# Mutating a nanobody against a CinA family protein

The target was a CinA family protein from Actinomycetes: MTRTQDLASRVGASARRSGLTVGTAESLTGGTVATALAAAPQASEWFQGSVVAYSPRVKQDVLGVTPGPVLTERCALEMARGAARLLEVDAAVSATGVGGPDPEEGEPPGTVWVAVVAPAGETCHRLALRGSPAEVVELAAEHALELLLGSLAVEDGFSEE

Starting nanobody: EVQLVESGGGLVQPGGSLRLSCAASGFTFSDYFMSWVRQAPGKGLEWIGRILFLGITFYNPSLKSLVTISRDNSKNTLYLQMNSLRAEDTATYYCATNSYEDPSFTLAYWGQGTTVTVSS

The two are predicted to dock like this:
């Protein structure tokens, strides 16, 4: 079982326990996050779908991303918000970044922003991943699933303070 | 058997810094979220933050400027860096984790704690 498959299964278990629905907005990961979620147990009960917004125009027109640089916190958050609205899901995760081998927007290969919008709030993280373009994409998908899982979590007695 | 052992506590002056460690064994450390929680004398538990498998962190907003959580998966060790300490940061500091089978973040396994005293 790959790390990605394991994370996706845990996302599904969390979503089912909490009665939440999930979707994704993917750029560099090209649908690999959605593929992992769709393959998880009972996915039809909690996974609504994905938008692969690979180009800036698709990000803008489909997800409502504000025109401008796409390797940014703003773009990742807007992608996640757009997916949550479009797919009508409780939680959405986004990933935008540069897998390489060349830099983009002045950012080195391995620069990836991941964001989640969820009932507990929004979060966004900048990653500096290492490896070939294929490895960067795989690691980006793992981090996206990890952030999604962490954002679905409920801590007893702490999150309500 | 899951074991978590905190260390690095002690007496520190106000304005000082301290780094706590948590040594983990009995499970595949890299597969678990890890958390820091503290309890001031006579008070309830206060969540400090959580670090995910690959290093993404979540913090209690009231403590975010004071703490940094990190992990070294190769050493099975969790860290808490605390800076600009104040008397109100006097507490017992615990590391904790959830069970692998339970995707909720109910903290099922706890260390014994390490005591930090911030005093002039």
């Amino acid at each position: 079982m790959t790390r990605t498959q394991d994370l996706a299964s845990r996302v599904g278990a969390s979503a089912r326990r909490s009665g939440l629905t999930v979707g994704t907005a993917e750029s560099l990961t090209g649908g690999t996050v959605a593929t992992a979620l769709a393959a998880a147990p009972q996915a039809s009960e909690w996974f609504q779908g994905s938008v692969v917004a690979y180009s800036p125009r698709v990000k803008q027109d489909v997800l409502g991303v504000t025109p401008g640089p796409v390797l940014t916190e703003r773009c990742a958050l807007e992608m996640a918000r757009g997916a949550a609205r479009l797919l009508e899901v409780d939680a959405a995760v986004s990933a935008t970044g540069v897998g390489g081998p060349d830099p983009e927007e002045g950012e080195p290969p391995g620069t990836v922003w991941v964001a989640v919008v969820a009932p507990a709030g929004e979060t966004c993280h900048r990653l500096a991943l290492r490896g070939s373009p294929a490895e960067v994409v795989e690691l980006a998908a793992e981090h996206a699933l990890e952030l999604l899982l962490g954002s679905l979590a409920v801590e007893d007695g702490f999150s309500e303070e | 058997e899951v074991q978590l052992v905190e260390s690095g506590g002690g007496l520190v002056q106000p304005g000082g810094s301290l780094r706590l460690s948590c040594a983990a064994s009995g499970f595949t450390f890299s597969d678990y979220f890890m958390s820091w929680v503290r309890q001031a004398p006579g008070k309830g538990l206060e969540w400090i933050g959580r670090i995910l498998f690959l290093g993404i962190t979540f913090y209690n907003p009231s403590l975010k400027s004071l703490v940094t959580i990190s992990r070294d998966n190769s050493k099975n060790t969790l860290y808490l860096q605390m800076n600009s300490l104040r008397a109100e940061d006097t507490a017992t500091y615990y590391c904790a984790t959830n069970s692998y089978e339970d995707p909720s973040f109910t903290l099922a396994y706890w260390g014994q704690g390490t005591t930090v005293t911030v005093s002039s």

All structures and changes in binding here came from computation, not measurement.

## CDR2 and CDR3 along the target's 142–152 helix

Step 1 was G55->H/F105->W (numbering runs sequentially along each chain). Binder G55 grazed target E146, while F105 rested on target G150 and A153. Predicted affinity went down, so the starting design remained the incumbent. The variant had no reliable pose. Crowding by either larger side chain was a possible cause.

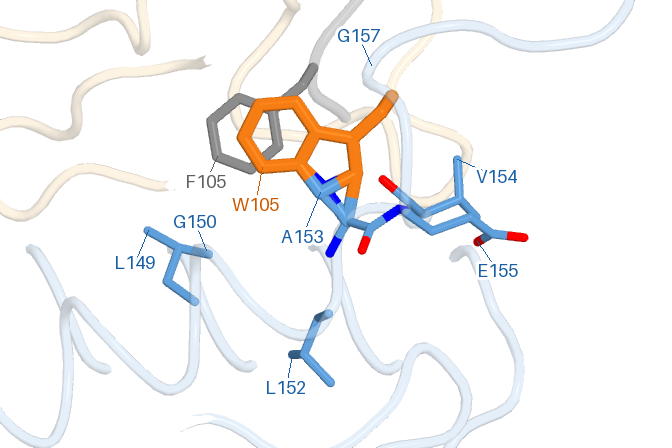
F105->W near target L149, G150 and A153, with the old side chain gray, the new one orange and target residues blue. These views use one predicted model apiece and draw its polar contacts as dashes; only those that persist from model to model count as bonds in the text.

Step 2, L52->V/F58->L, shrank two CDR2 residues that shared target G150, with L52 also touching target E146 and F58 target T123. What happened to modelled binding was that it fell. No convincing complex emerged, but smaller side chains may have struggled to reach a glycine, which offers only backbone.

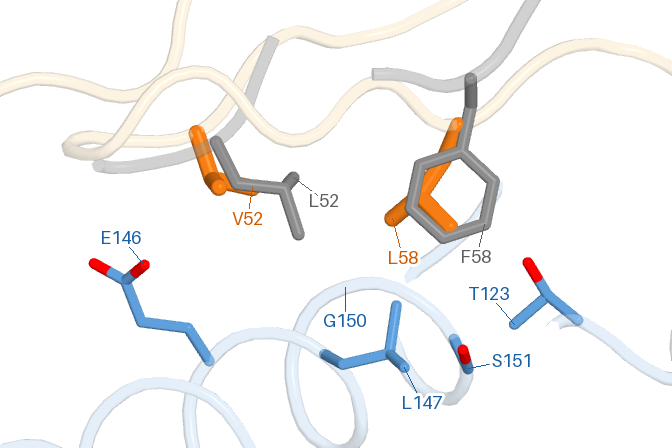
L52->V/F58->L beside target T123, E146 and G150.

Step 3 was N98->T/S104->T in CDR3, where N98 brushed target R10 and S104 brushed target R17 and V154. For predicted binding, the pair was inconsequential, and it was not kept. T98 found no steady partner, T104 skimmed target D156, and binder F53 lost its packing against target E146. Exchanging marginal contacts apparently mattered little.

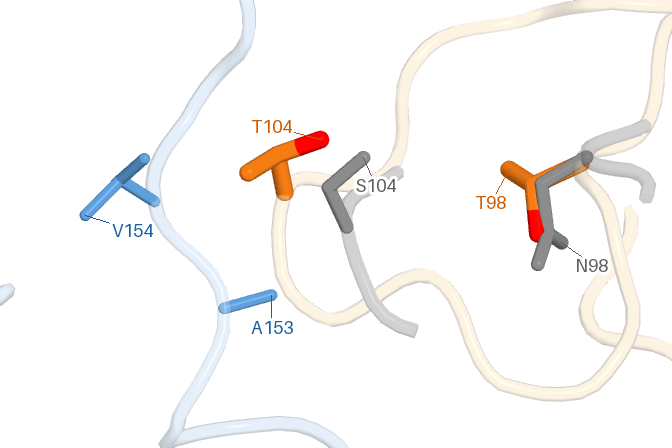
N98->T/S104->T near target A153 and V154, with the old binder overlaid on the new pose.

Step 4 tried L52->K alone, replacing the leucine against target E146 and G150; binding dropped sharply, per the model. The variant could not be placed reliably. Despite the nearby glutamate, this site probably needed a closely fitting nonpolar group, and burying a charge is costly.

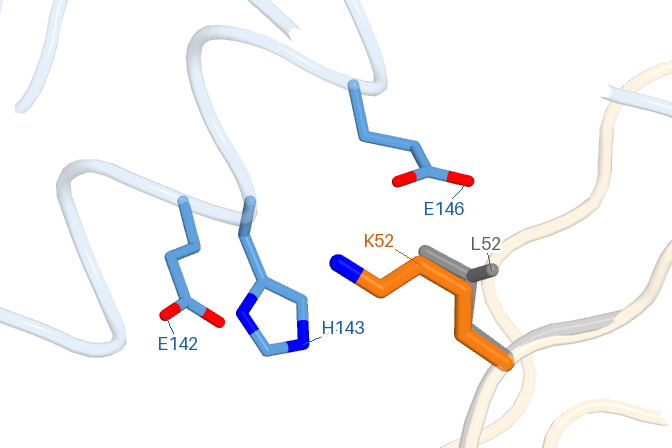
L52->K near target E142, H143 and E146, with the old binder superimposed on the new pose.

## The target's N-terminal helix and the binder's aromatics

Step 5 was D31->N/S104->T. In CDR1, D31 formed a salt bridge with target R3, while binder S104 lay at the fringe of target R17 and V154. The variant was predicted to engage the target more strongly than the incumbent did, and replaced it. N31 only grazed target R3 and R10, but T104 packed against target R17. Threonine's extra methyl may have helped, although the same mutation brought no gain in step 3's pairing, so neither change could take sole credit.

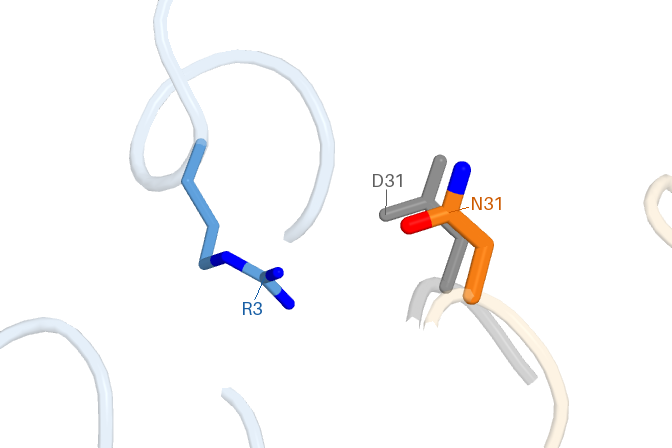
D31->N beside target R3.

Step 6, Y100->F/L107->V, altered a CDR3 tyrosine hydrogen-bonded to target D6 and a leucine that scarcely reached target E160 and E161. Predicted affinity declined, and the pose was uncertain. Losing the tyrosine hydroxyl was a plausible cause, though V107 may have contributed.

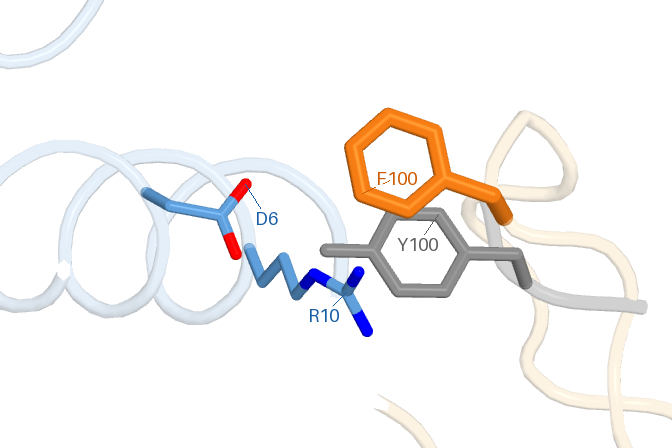
Y100->F beside target D6 and R10.

Step 7 was F58->R/L107->F. Binder F58 now lay across target L147, G150 and S151, and L107 skimmed target E160 and E161. What happened to computed binding was a steep fall. There was no dependable structure to inspect, but putting a charge on that largely nonpolar patch may have hurt, as may extra bulk at 107.

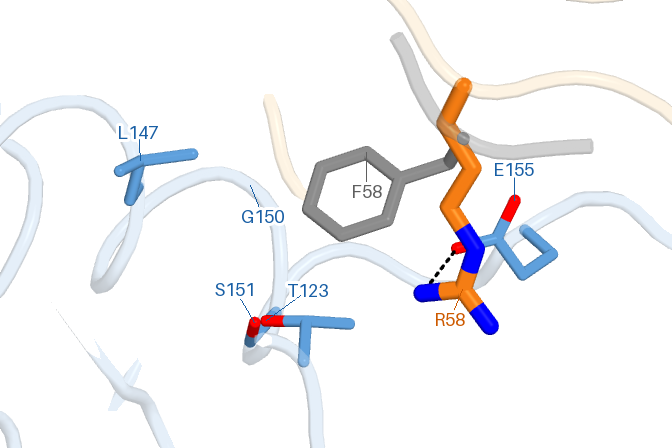
F58->R among target T123, L147, G150 and S151.

## The base of CDR2 and the interface rim

Step 8, R50->K, changed the binder arginine that formed a salt bridge with target E155. For predicted binding, it was beneficial, and K50 joined the incumbent. The lysine hydrogen-bonded to the backbone of target G150 and A153. Carbonyls are left exposed where a helix ends, and a compact ammonium group probably fitted them better than arginine's broad guanidinium.

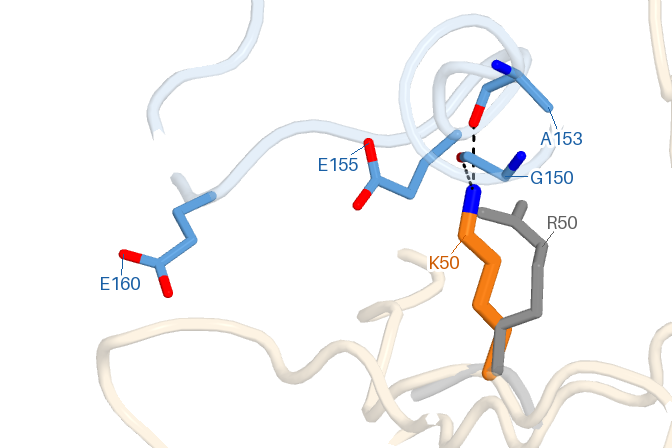
R50->K near target G150, A153 and E155.

Step 9 tried K50->R/P103->D, replacing that backbone-bonded lysine and a CDR3 proline seated on target A13; binding dropped heavily, per the model. R50 hardly reached target G150 and A153, D103 lay against target R10, and binder F58 lost target T123. The reversal undid step 8, and giving up proline's rigidity and nonpolar contact likely added to the cost.

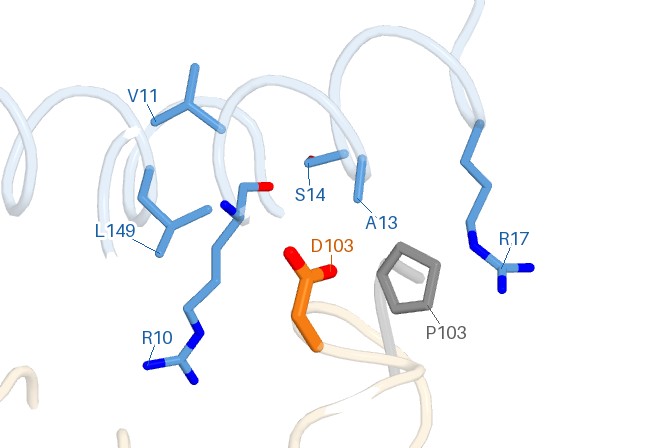
P103->D near target R10, A13 and R17.

Step 10 was S30->Y/T57->Q. Binder S30 lightly touched target R3, and T57 had no consistent partner. The variant was modelled as engaging the target less strongly than the incumbent did. Y30 made no lasting contact and Q57 only brushed target H125, so the contacts did not explain the loss.

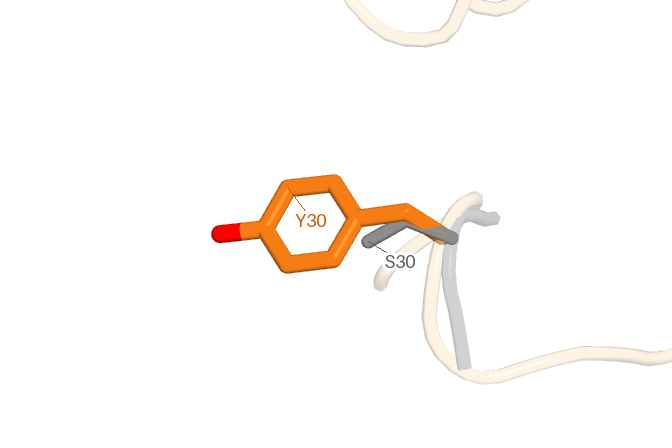
S30->Y, with no target residue close enough to draw.

## Packing around target E146 and L149

Step 11 was F53->L/T104->S. Binder F53 packed against target R3, L7 and E146, with a backbone hydrogen bond to E146, while T104 leaned on target R17. Predicted affinity stayed about the same, and the incumbent stood. L53 kept both interactions with target E146, and S104 still met target R17. The ring's additional contacts and the threonine methyl both looked dispensable, unless the two changes offset each other.

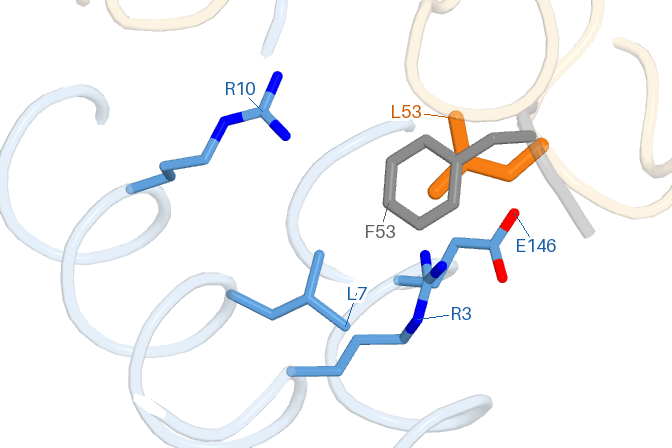
F53->L among target R3, L7, R10 and E146.

Step 12, F33->H/L52->F, changed neighbors at the interface: binder F33 covered target L149 and G150, and L52 covered target E146 and G150. What happened to predicted binding was that it plunged, leaving no trustworthy pose. Either a more polar ring at 33 or more bulk at 52 could have spoiled the packing.

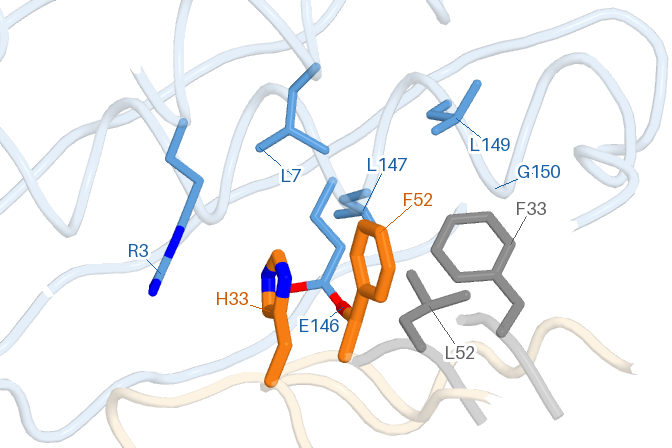
F33->H/L52->F around target E146, L149 and G150.

Step 13 isolated L52->F at the same contact with target E146 and G150. For modelled binding, it was very harmful, and again the pose was unresolved. This mutation was therefore enough for a large loss without H33. Together with the lysine and the paired valine result, it suggested a snug site suited to leucine's size and shape.

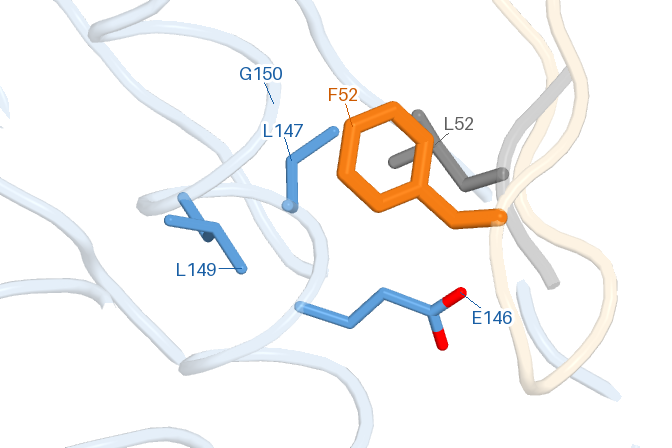
L52->F beside target E146, L147, L149 and G150.

Step 14 tried G55->R/F105->W, where binder G55 skimmed target E146 and F105 sat on target L149 and A153; binding dropped, per the model. R55 found no stable partner despite the nearby acid, and W105 met target R10 and L149. Binder F33 gained packing with target E146 and Y100 gained a backbone hydrogen bond to target R10, but P103 lost target A13. The larger ring may have shifted CDR3, or position 55 may have needed glycine's flexibility. As in step 1, the two effects could not be separated.

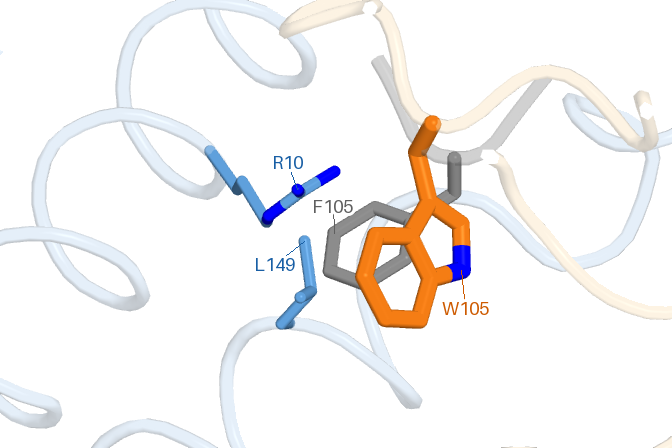
F105->W near target R10 and L149, with the old binder overlaid on the new pose.

Step 15 was K50->R/F105->Y. Binder K50 bonded to the backbone of target G150 and A153, and F105 contacted target L149 and A153. The variant was predicted to engage less strongly than the incumbent did. Y105 kept the same packing partners, while R50 bonded to the backbone of target V154 instead. Given step 8, arginine alone could have explained the loss, leaving tyrosine's effect unclear.

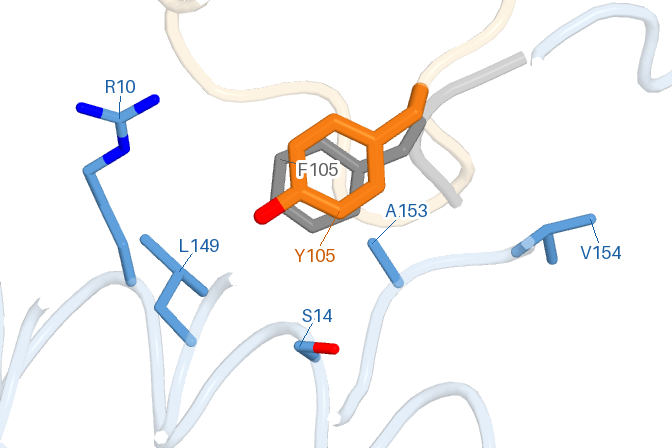
F105->Y near target S14, L149 and A153.

Step 16 was F53->K/T104->Y, replacing the binder ring against target R3, L7 and E146 and the threonine against target R17. Predicted affinity went far down. No reliable pose was available, but lysine might have been repelled by target R3, and tyrosine might have been too large at 104.

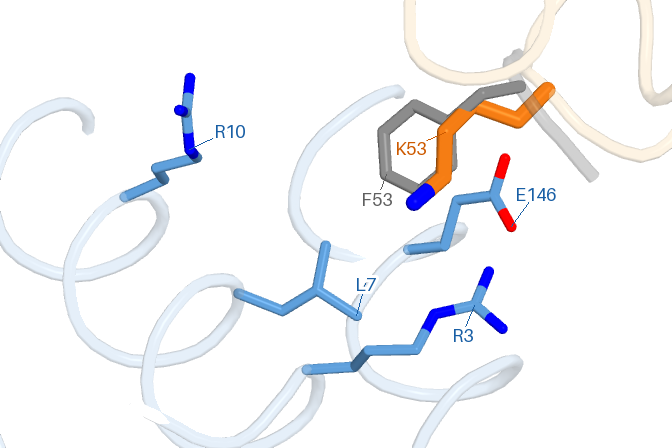
F53->K among target R3, L7, R10 and E146.

## CDR2 and the target strand at H125

Step 17 was F53->L/I56->L. Binder F53 again started against target R3, L7 and E146, while I56 spanned target H125 on the strand and L147 on the helix. What happened to predicted binding was that it rose greatly, making this the incumbent.

L53 retained its packing and backbone hydrogen bond with target E146, and L56 added target H143 to its partners. Binder L54 gained target E142, and T57 made hydrogen bonds to target H125, including through backbone. Meanwhile, binder F33 lost target G150 and L107 lost target F158. Leucine branches farther from the backbone than isoleucine, which may have let CDR2 settle against the strand. Step 11's neutral result with L53 pointed toward L56, but neither mutation was tested alone.

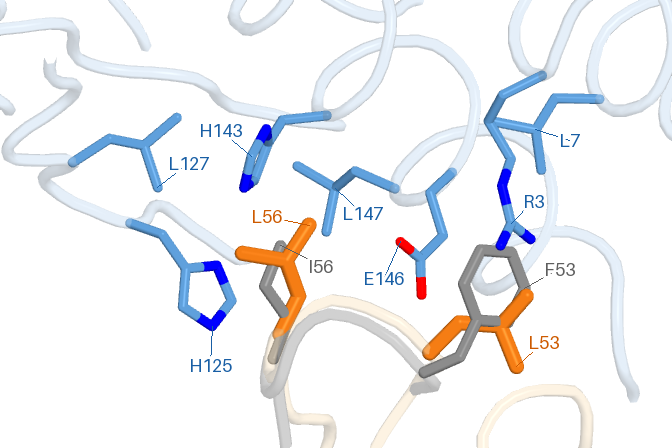
F53->L/I56->L near target H125, H143, E146 and L147.

## The whole interface

The best design overall came from step 17 and carried D31->N/R50->K/F53->L/I56->L/S104->T: EVQLVESGGGLVQPGGSLRLSCAASGFTFSNYFMSWVRQAPGKGLEWIGKILLLGLTFYNPSLKSLVTISRDNSKNTLYLQMNSLRAEDTATYYCATNSYEDPTFTLAYWGQGTTVTVSS

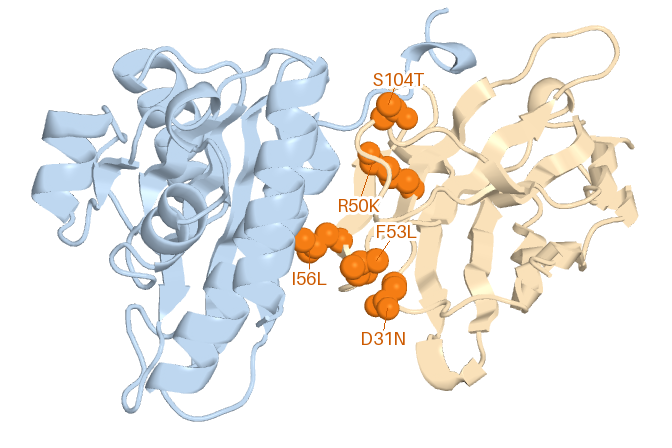
The final complex, with the target pale blue, the binder pale orange and side chains that differ from the start as orange spheres.

This design was predicted to bind far better than the start, with a confidently modelled interface. The predictions favored a closely fitted, nonpolar CDR2, with leucines at 52, 53, 54 and 56 and phenylalanine at 58 covering the target helix from E142 to S151. Polar contacts flanked that patch. Binder T57 hydrogen-bonded to target H125, and lysine, preferred over arginine at 50, reached both the target's G150 backbone and its E155 carboxylate.

Elsewhere, the favored design kept aromatic F33 and F105 against target L149. Its CDR3 met the target's N-terminal helix through Y100 on target D6, an E101 salt bridge to target R10, P103 on target A13, and a small side chain at 104 on target R17. Framework L45, W47 and W110 surrounded target F158, though they were never varied.

The predictions argued most clearly against lysine or phenylalanine at binder position 52 and arginine at 50. With less certainty, because the mutations came in pairs, they also discouraged charges at 53, 58 and 103, removing the Y100 hydroxyl, and enlarging G55 and F105 together.